# A minibinder against a Neobacillus LURP-one-related protein

The target is a LURP-one-related family protein from Neobacillus, possibly a single domain of it.

Target sequence: MQKVHEFDFNSTLLDIKKQTIIDVITGQEIRIEPKISFPAAKFVFTDQIHTYKGISTKEKSNLLKNTFKIVDATENLTAKISELSVYQKKSVFKELDFLYKEKNYRVKTSLAYKNIELKDGDNLILKAERSSSTIKGIIGLKNYKVSIYNSLNMEFLLWVAVFKGIHLLIQE

Starting 76-residue binder: MKLSQEEKWFLYQMAKLFKKVMKSAKKLKKKGKLTKDTIDFLLDISDEALPTDDPKYKRYKKLFMKILKKEIKKVQ

Modelled complex:
């Protein structure tokens, strides 16, 4: 399978530092800017042409599941990543729901979040592989090499926002 | 006393970091890996996690790091 995007995603202990994500394949550069915000965490994602905002929330009426909503410059919902409710849980490994253009995709993880996969049926869309480090792993630093094999006609900017949301939701 | 929104946010982030670091120290201890080298590493990544461009926050961060180091050593 041929990669259409590839990037490193490195965490810090807090999500409050600006990050720059570089697509190794296309050279595109995305800036992630955390905003001063309480209690919800907010982020701005930009490639200097377009902007998305990401907002981390809890859905109180839906069994307190965590979500990450991605909105465009006009505040329209573009994508959403959510924890599964207690009633939706099918596996001992964490799974997330990814909503994009009225279609739900399933994000699946493996033991200790070593692998993250997003598929459409049998077709692999995204795979993230965790960097091996015993000490960093114990501390909870989750660094990934992320490969995208099908863009879903999404710009790279939006993929970075989506992966930030996935990354935030697996850190619990 | 009246704290700005930025000051409140920074204090919140320090409290959050303290909680995460202490949890990590306890995990390292449980696995027999809370050594001088891993304590130094944990302190280094904690220092990197808190931005300090503003001299006011630099002073708060310095005090925070001193307290954090002391508390980690109590777990050891």
């Amino acid at each position: 399978m041929q990669k259409v995007h590839e990037f490193d995603f490195n965490s810090t202990l807090l999500d409050i530092k600006k990050q720059t994500i570089i697509d190794v394949i296309t050279g595109q550069e995305i800036r992630i800017e955390p905003k001063i915000s309480f209690p919800a965490a907010k982020f701005v994602f930009t490639d200097q042409i377009h902007t998305y905002k990401g907002i981390s929330t809890k859905e109180k009426s839906n069994l307190l599941k965590n979500t990450f909503k991605i909105v465009d410059a006009t505040e329209n919902l573009t994508a959403k990543i959510s924890e599964l409710s207690v009633y939706q849980k099918k596996s001992v490994f964490k799974e997330l729901d990814f909503l994009y253009k009225e279609k739900n995709y399933r994000v699946k993880t493996s033991l200790a979040y070593k692998n993250i996969e997003l598929k459409d049926g049998d077709n692999l869309i995204l795979k993230a592989e965790r960097s091996s480090s015993t000490i960093k792993g114990i501390i909870g630093l989750k660094n990934y090499k992320v490969s995208i094999y099908n863009s879903l006609n999404m710009e790279f900017l939006l993929w970075v926002a989506v992966f930030k949301g996935i990354h935030l939701l697996i850190q619990e | 006393m009246k704290l700005s929104q930025e000051e409140k946010w920074f204090l919140y982030q320090m409290a959050k970091l303290f909680k995460k670091v202490m949890k990590s120290a306890k995990k390292l201890k449980k696995k027999g890996k809370l050594t001088k080298d891993t304590i130094d590493f944990l302190l280094d990544i904690s220092d990197e996690a808190l931005p300090t461009d503003d001299p006011k926050y630099k002073r708060y961060k310095k005090l925070f790091m001193k307290i954090l180091k002391k508390e980690i050593k109590k777990v050891q």

The site was largely hydrophobic. Target loops presented Leu13, Leu14, Ile16, Lys17, Ile36 and Phe38, and a helical patch presented Ile135, Lys136, Ile138 and Ile139. The binder met them mainly with its first two helices. All structures and binding outcomes here are computational predictions, with no assay behind them.

Each step applied substitutions to the working design, the best binder up to that point, and was compared with it.

## Helices 1 and 2 across the site

Step 1 combined K16E, S24T and L42F, and computed binding went down. On helix 1, binder Glu16 only grazed target Leu14, which lysine had lain against. Thr24 touched target Ile138 and Ile139 but lacked serine's hydrogen bond to the Ile139 backbone. Phe42 on helix 2 still met Ile139, while binder Leu28, Lys31 and Lys33 lost contacts with the helical patch, possibly displaced by the added bulk.

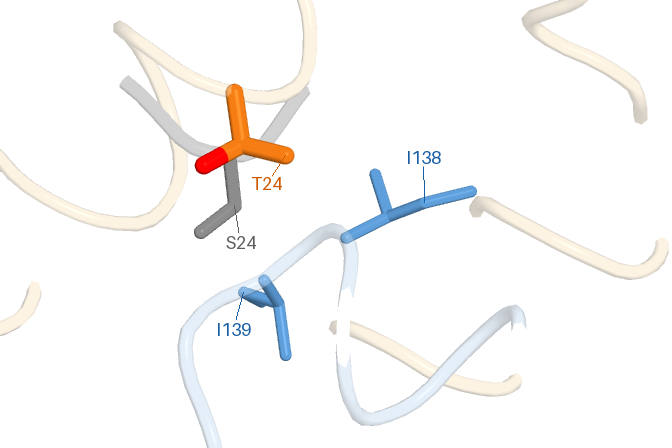
S24T beside target Ile138 and Ile139, with the old side chain gray, the new one orange and target residues blue. Throughout, dashed lines are the polar contacts of just the one model drawn; a bond that most other predictions lack is treated as absent in the text.

With W9M, I45F and E48Y, the step 2 variant was predicted to bind far more weakly. It could not be placed reliably on the target, so its contacts were unknown. Previously, binder Trp9 had covered target Ile16 and Ile36, Ile45 had met Leu13 and Ile139, and Glu48 had made a backbone hydrogen bond with Lys17. Flexible methionine may have been a poor replacement for the broad tryptophan ring.

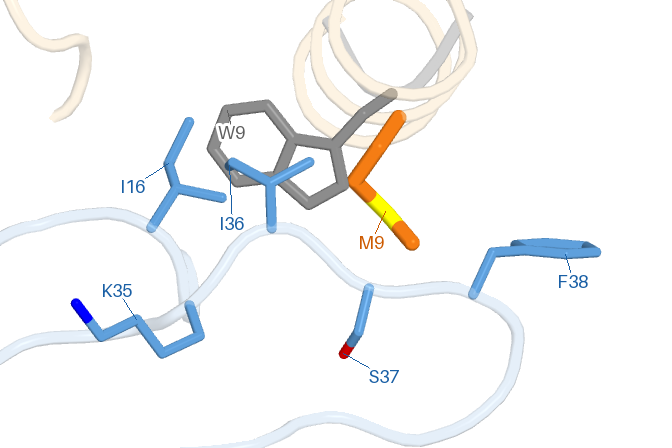
W9M with target Ile16, Ile36, Ser37 and Phe38.

Q5R and E6D, in step 3, left computed binding about the same. Near the start of helix 1, neither Gln5 nor Arg5 engaged the target consistently, and Asp6 rested against target Ile36 as glutamate had. The starting binder remained the working design.

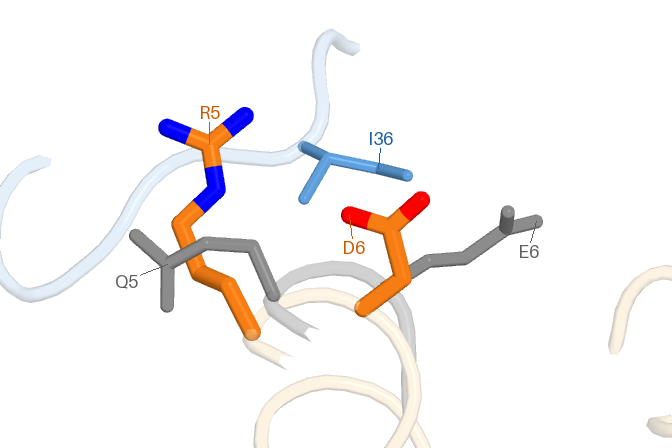
E6D and Q5R with target Ile36.

Step 4, carrying Q13V and K27G on helix 1, underperformed in silico. Binder position 13 still met target Ile16 and position 27 still only brushed Ile138, so the contacts offered no explanation. Valine and especially glycine are poorer helix formers than the residues they replaced, which may have mattered.

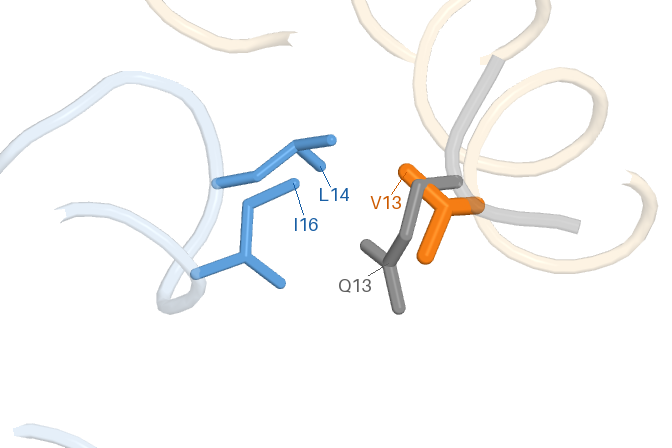
Q13V with target Leu14 and Ile16.

## Around target Ile139 and Ile16

Step 5 paired S24A with L42I and was predicted to bind more tightly, becoming the working design. Both binder positions kept touching target Ile139, although alanine gave up serine's hydrogen bond. Binder Lys27 settled against target Ile138 and Phe41 reached Leu141, while Thr38 and Phe41 left Ile135 and Lys33 left Ile138. Small, helix-favoring alanine plausibly suited this nonpolar spot, but its effect could not be separated from that of Ile42.

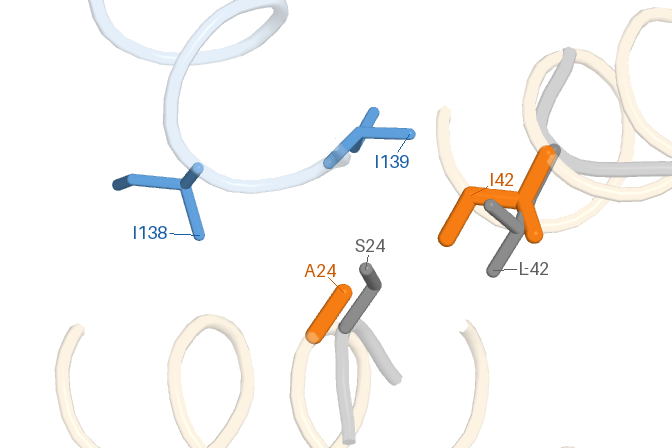
S24A and L42I with target Ile138 and Ile139.

Computed binding fell sharply in step 6, with Q13M and A24Y. Binder Met13 kept the contact with target Ile16. Tyr24 extended beyond target Ile139 to Gly140, and binder Phe41 shifted from Leu141 back toward Ile135. The ring may have been too large for a space that alanine fitted.

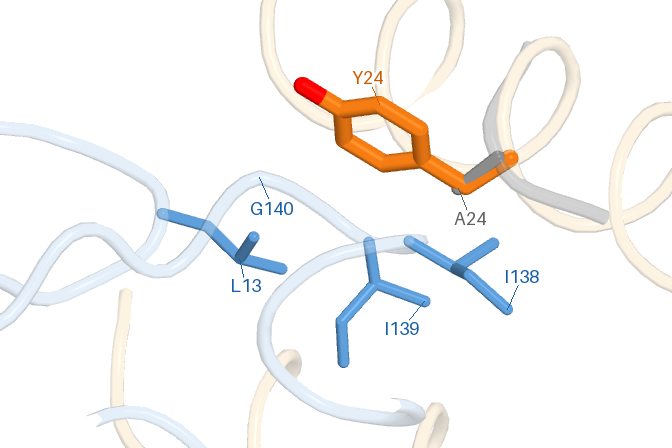
A24Y with target Leu13, Ile138, Ile139 and Gly140.

The step 7 pair, Q13R and E48T, underperformed in silico by a wide margin. Binder Arg13 still met target Ile16, and Thr48 retained the backbone hydrogen bond with Lys17. Farther away, binder Leu28, Lys33 and Phe41 lost their contacts with target Ile139, Ile135 and Leu141, respectively. Adding positive charge and removing negative charge near a target lysine may have been unfavorable.

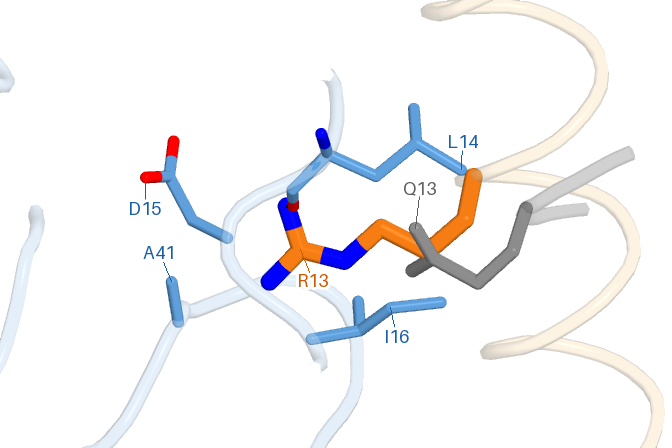
Q13R with target Leu14, Asp15 and Ile16.

## The face toward target Leu13 and Ile138

In step 8, T38V, I45E and K61S raised computed binding, and all were carried forward. On helix 2, binder Glu45 kept isoleucine's contacts with target Leu13 and Leu141, presumably through its methylene groups, but let go of Ile139. Val38 lost threonine's faint touch on Ile139, and position 61 on helix 3 stayed out of the interface. Binder Gln5 gained a hydrogen bond to the target Phe38 backbone, and Leu50 a backbone hydrogen bond with Lys17. The gain may have reflected this reseating, which could not be traced to one substitution.

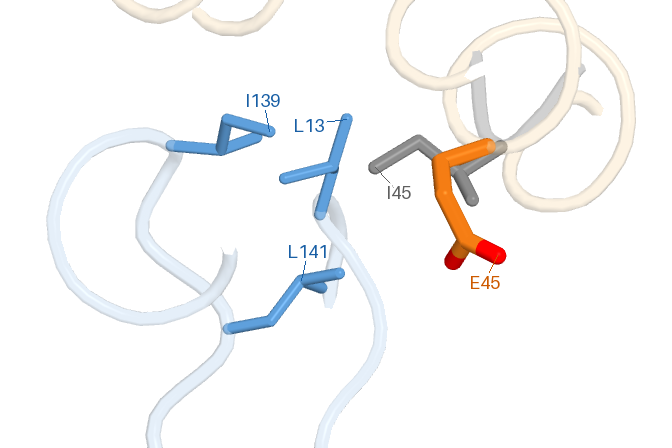
I45E with target Leu13, Ile139 and Leu141.

K20M and A49L made up step 9, which was predicted to bind much more weakly. Methionine could touch target Leu13 but could not donate the hydrogen bond that binder Lys20 had made to its backbone, a role binder Lys16 picked up. On helix 2, Leu49 met target Thr12 and Leu13, whereas alanine had met Leu14. Binder Leu17 lost Leu13, and Lys27 and Lys31 lost Ile138, suggesting that the larger nonpolar surface came with a poorer fit.

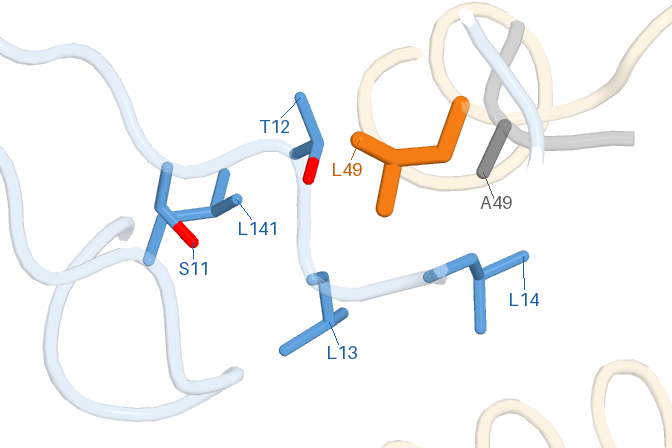
A49L with target Thr12, Leu13, Leu14 and Leu141.

Step 10 introduced K31M and K73L, outperformed the working design in silico and replaced it. Late in helix 1, binder Met31 lay against target Ile138 as lysine had, and Leu28 gained contact with Ile135. An uncharged chain plausibly suited these isoleucines better. Position 73 on helix 3 had no lasting contact before or after, though it could have acted through the binder's fold.

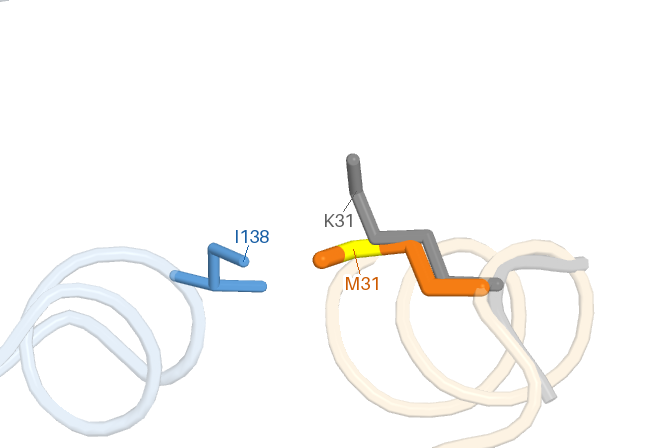
K31M with target Ile138.

## Binder Phe41 and the helical patch

A large drop in computed binding followed K27P, F41V and E48D in step 11. Binder Phe41 had spanned target Lys136, Ile139 and Leu141, whereas valine only skimmed Ile135 and Lys136. Pro27 lost Ile138 and probably distorted helix 1, since nearby Leu28 and Met31 also lost contacts. Asp48 kept the backbone bond with target Lys17. A new salt bridge from binder Glu45 to target Lys136 and a hydrogen bond from binder Lys20 to target Gln171 did not compensate.

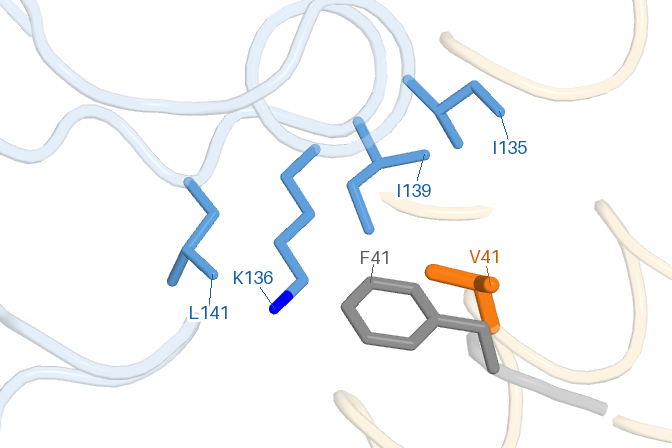
F41V with target Ile135, Lys136, Ile139 and Leu141.

For step 12, F41W with L50F, predicted binding was far weaker. Binder Trp41 kept phenylalanine's partners and added target Ile135. In the loop after helix 2, however, Phe50 lost the backbone bond with target Lys17 and made only glancing contact there and at Leu14. Binder Gln5 and Lys8 also came away from target Phe38. The loop change may have been as costly as the larger ring at position 41, or more so.

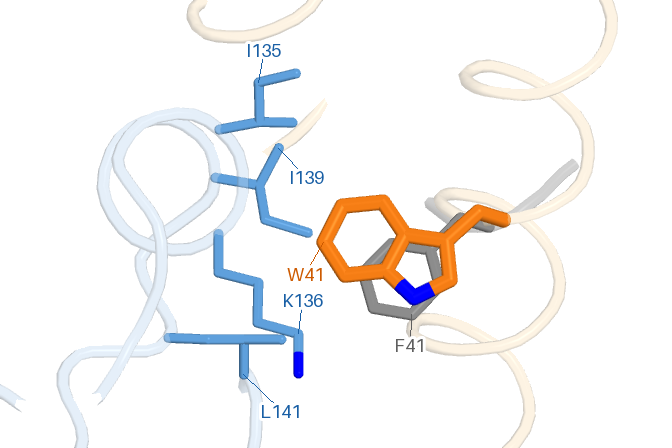
F41W with target Ile135, Lys136, Ile139 and Leu141.

## Along helix 1

Step 13 brought L17Q and K23G, and computed binding went down steeply. Binder Gln17 still touched target Leu13 and Leu14, but placed a polar amide where leucine had matched their hydrocarbon surface. Position 23 never engaged the target, although glycine may have loosened the helix. Binder Gln5 and Lys8 lost target Phe38 and Lys16 lost Leu14, while new contacts formed, including binder Phe10 with target Ile16.

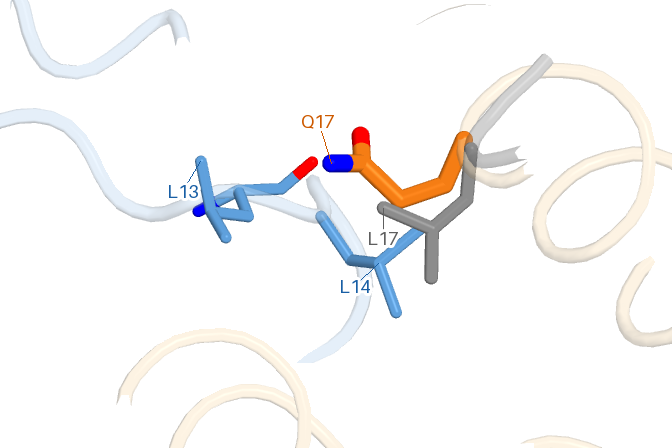
L17Q with target Leu13 and Leu14.

The step 14 variant, with W9F, A24F and E45S, greatly underperformed in silico. No dependable bound arrangement emerged. Binder Trp9 had covered target Ile16, Ile36 and Ser37, Ala24 had met Ile138 and Ile139, and Glu45 had met Leu13 and Leu141. The result was consistent with steps 2 and 6, which also removed the tryptophan or put a ring at position 24, but it isolated neither change.

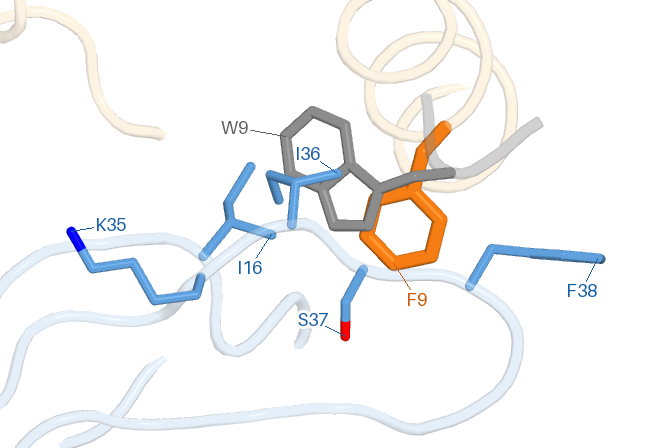
W9F with target Ile16, Ile36, Ser37 and Phe38.

K8W and L28N, in step 15, gave a binder predicted to bind more weakly. Trp8 met target Phe38 as lysine had. Asn28 exchanged leucine's nonpolar contacts with target Ile135 and Ile138 for a hydrogen bond to the Ile138 backbone. Binder Ala24, Lys27 and Met31 all lost Ile138, suggesting that the bond was a poor trade for hydrophobic cover.

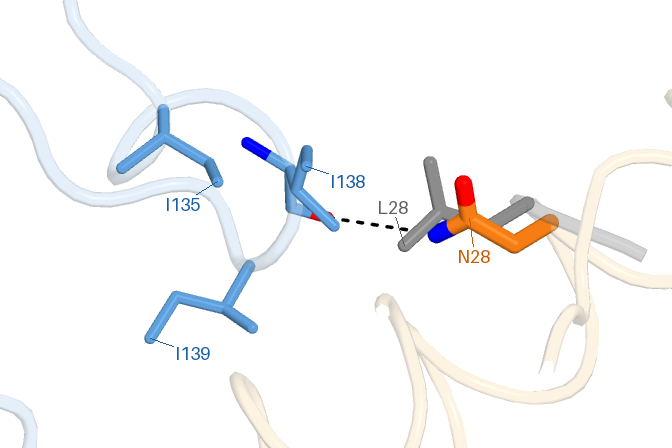
L28N with target Ile135, Ile138 and Ile139.

## The interface as a whole

The best design came from step 10 and carried S24A, K31M, T38V, L42I, I45E, K61S and K73L. It was predicted to bind far more tightly than the starting binder, with a confidently modelled interface.

Final sequence: MKLSQEEKWFLYQMAKLFKKVMKAAKKLKKMGKLTKDVIDFILDESDEALPTDDPKYKRYSKLFMKILKKEILKVQ

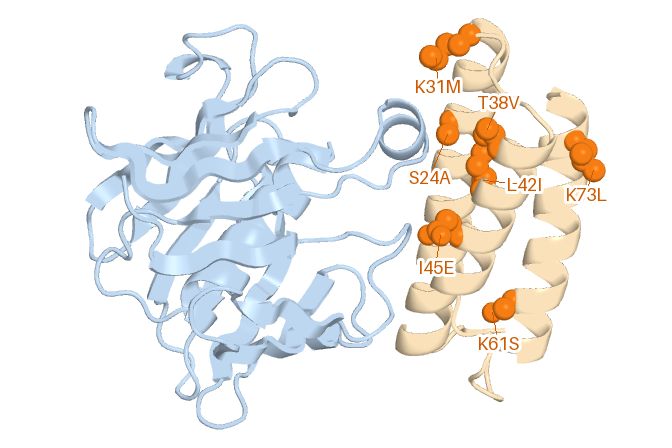
The final complex, with the target pale blue, the binder pale orange and side chains that differ from the start as orange spheres.

Every step changed several residues, so preferences at single positions remain inferences. Against the target's loops, the predictions favored binder Trp9 over Ile16 and Ile36, Gln13 beside Ile16, nonpolar Leu17 against Leu13 and Leu14, and Lys20 as a donor to the Leu13 backbone. They also favored small Ala49, with Glu48 and Leu50 making backbone bonds to target Lys17.

Around the helical patch, the predictions favored closely fitted nonpolar side chains: small Ala24 and aliphatic Ile42 against target Ile139, Leu28 and Met31 over Ile138, and Phe41 across Lys136, Ile139 and Leu141. Binder position 45 accepted glutamate despite its hydrophobic neighbors.

The models argued against rings at binder position 24, polar residues at 17 or 28, replacing Trp9 or Phe41, and glycine or proline within helix 1. Extra bulk or a new polar bond was generally not favored when the surrounding hydrophobic contacts gave way.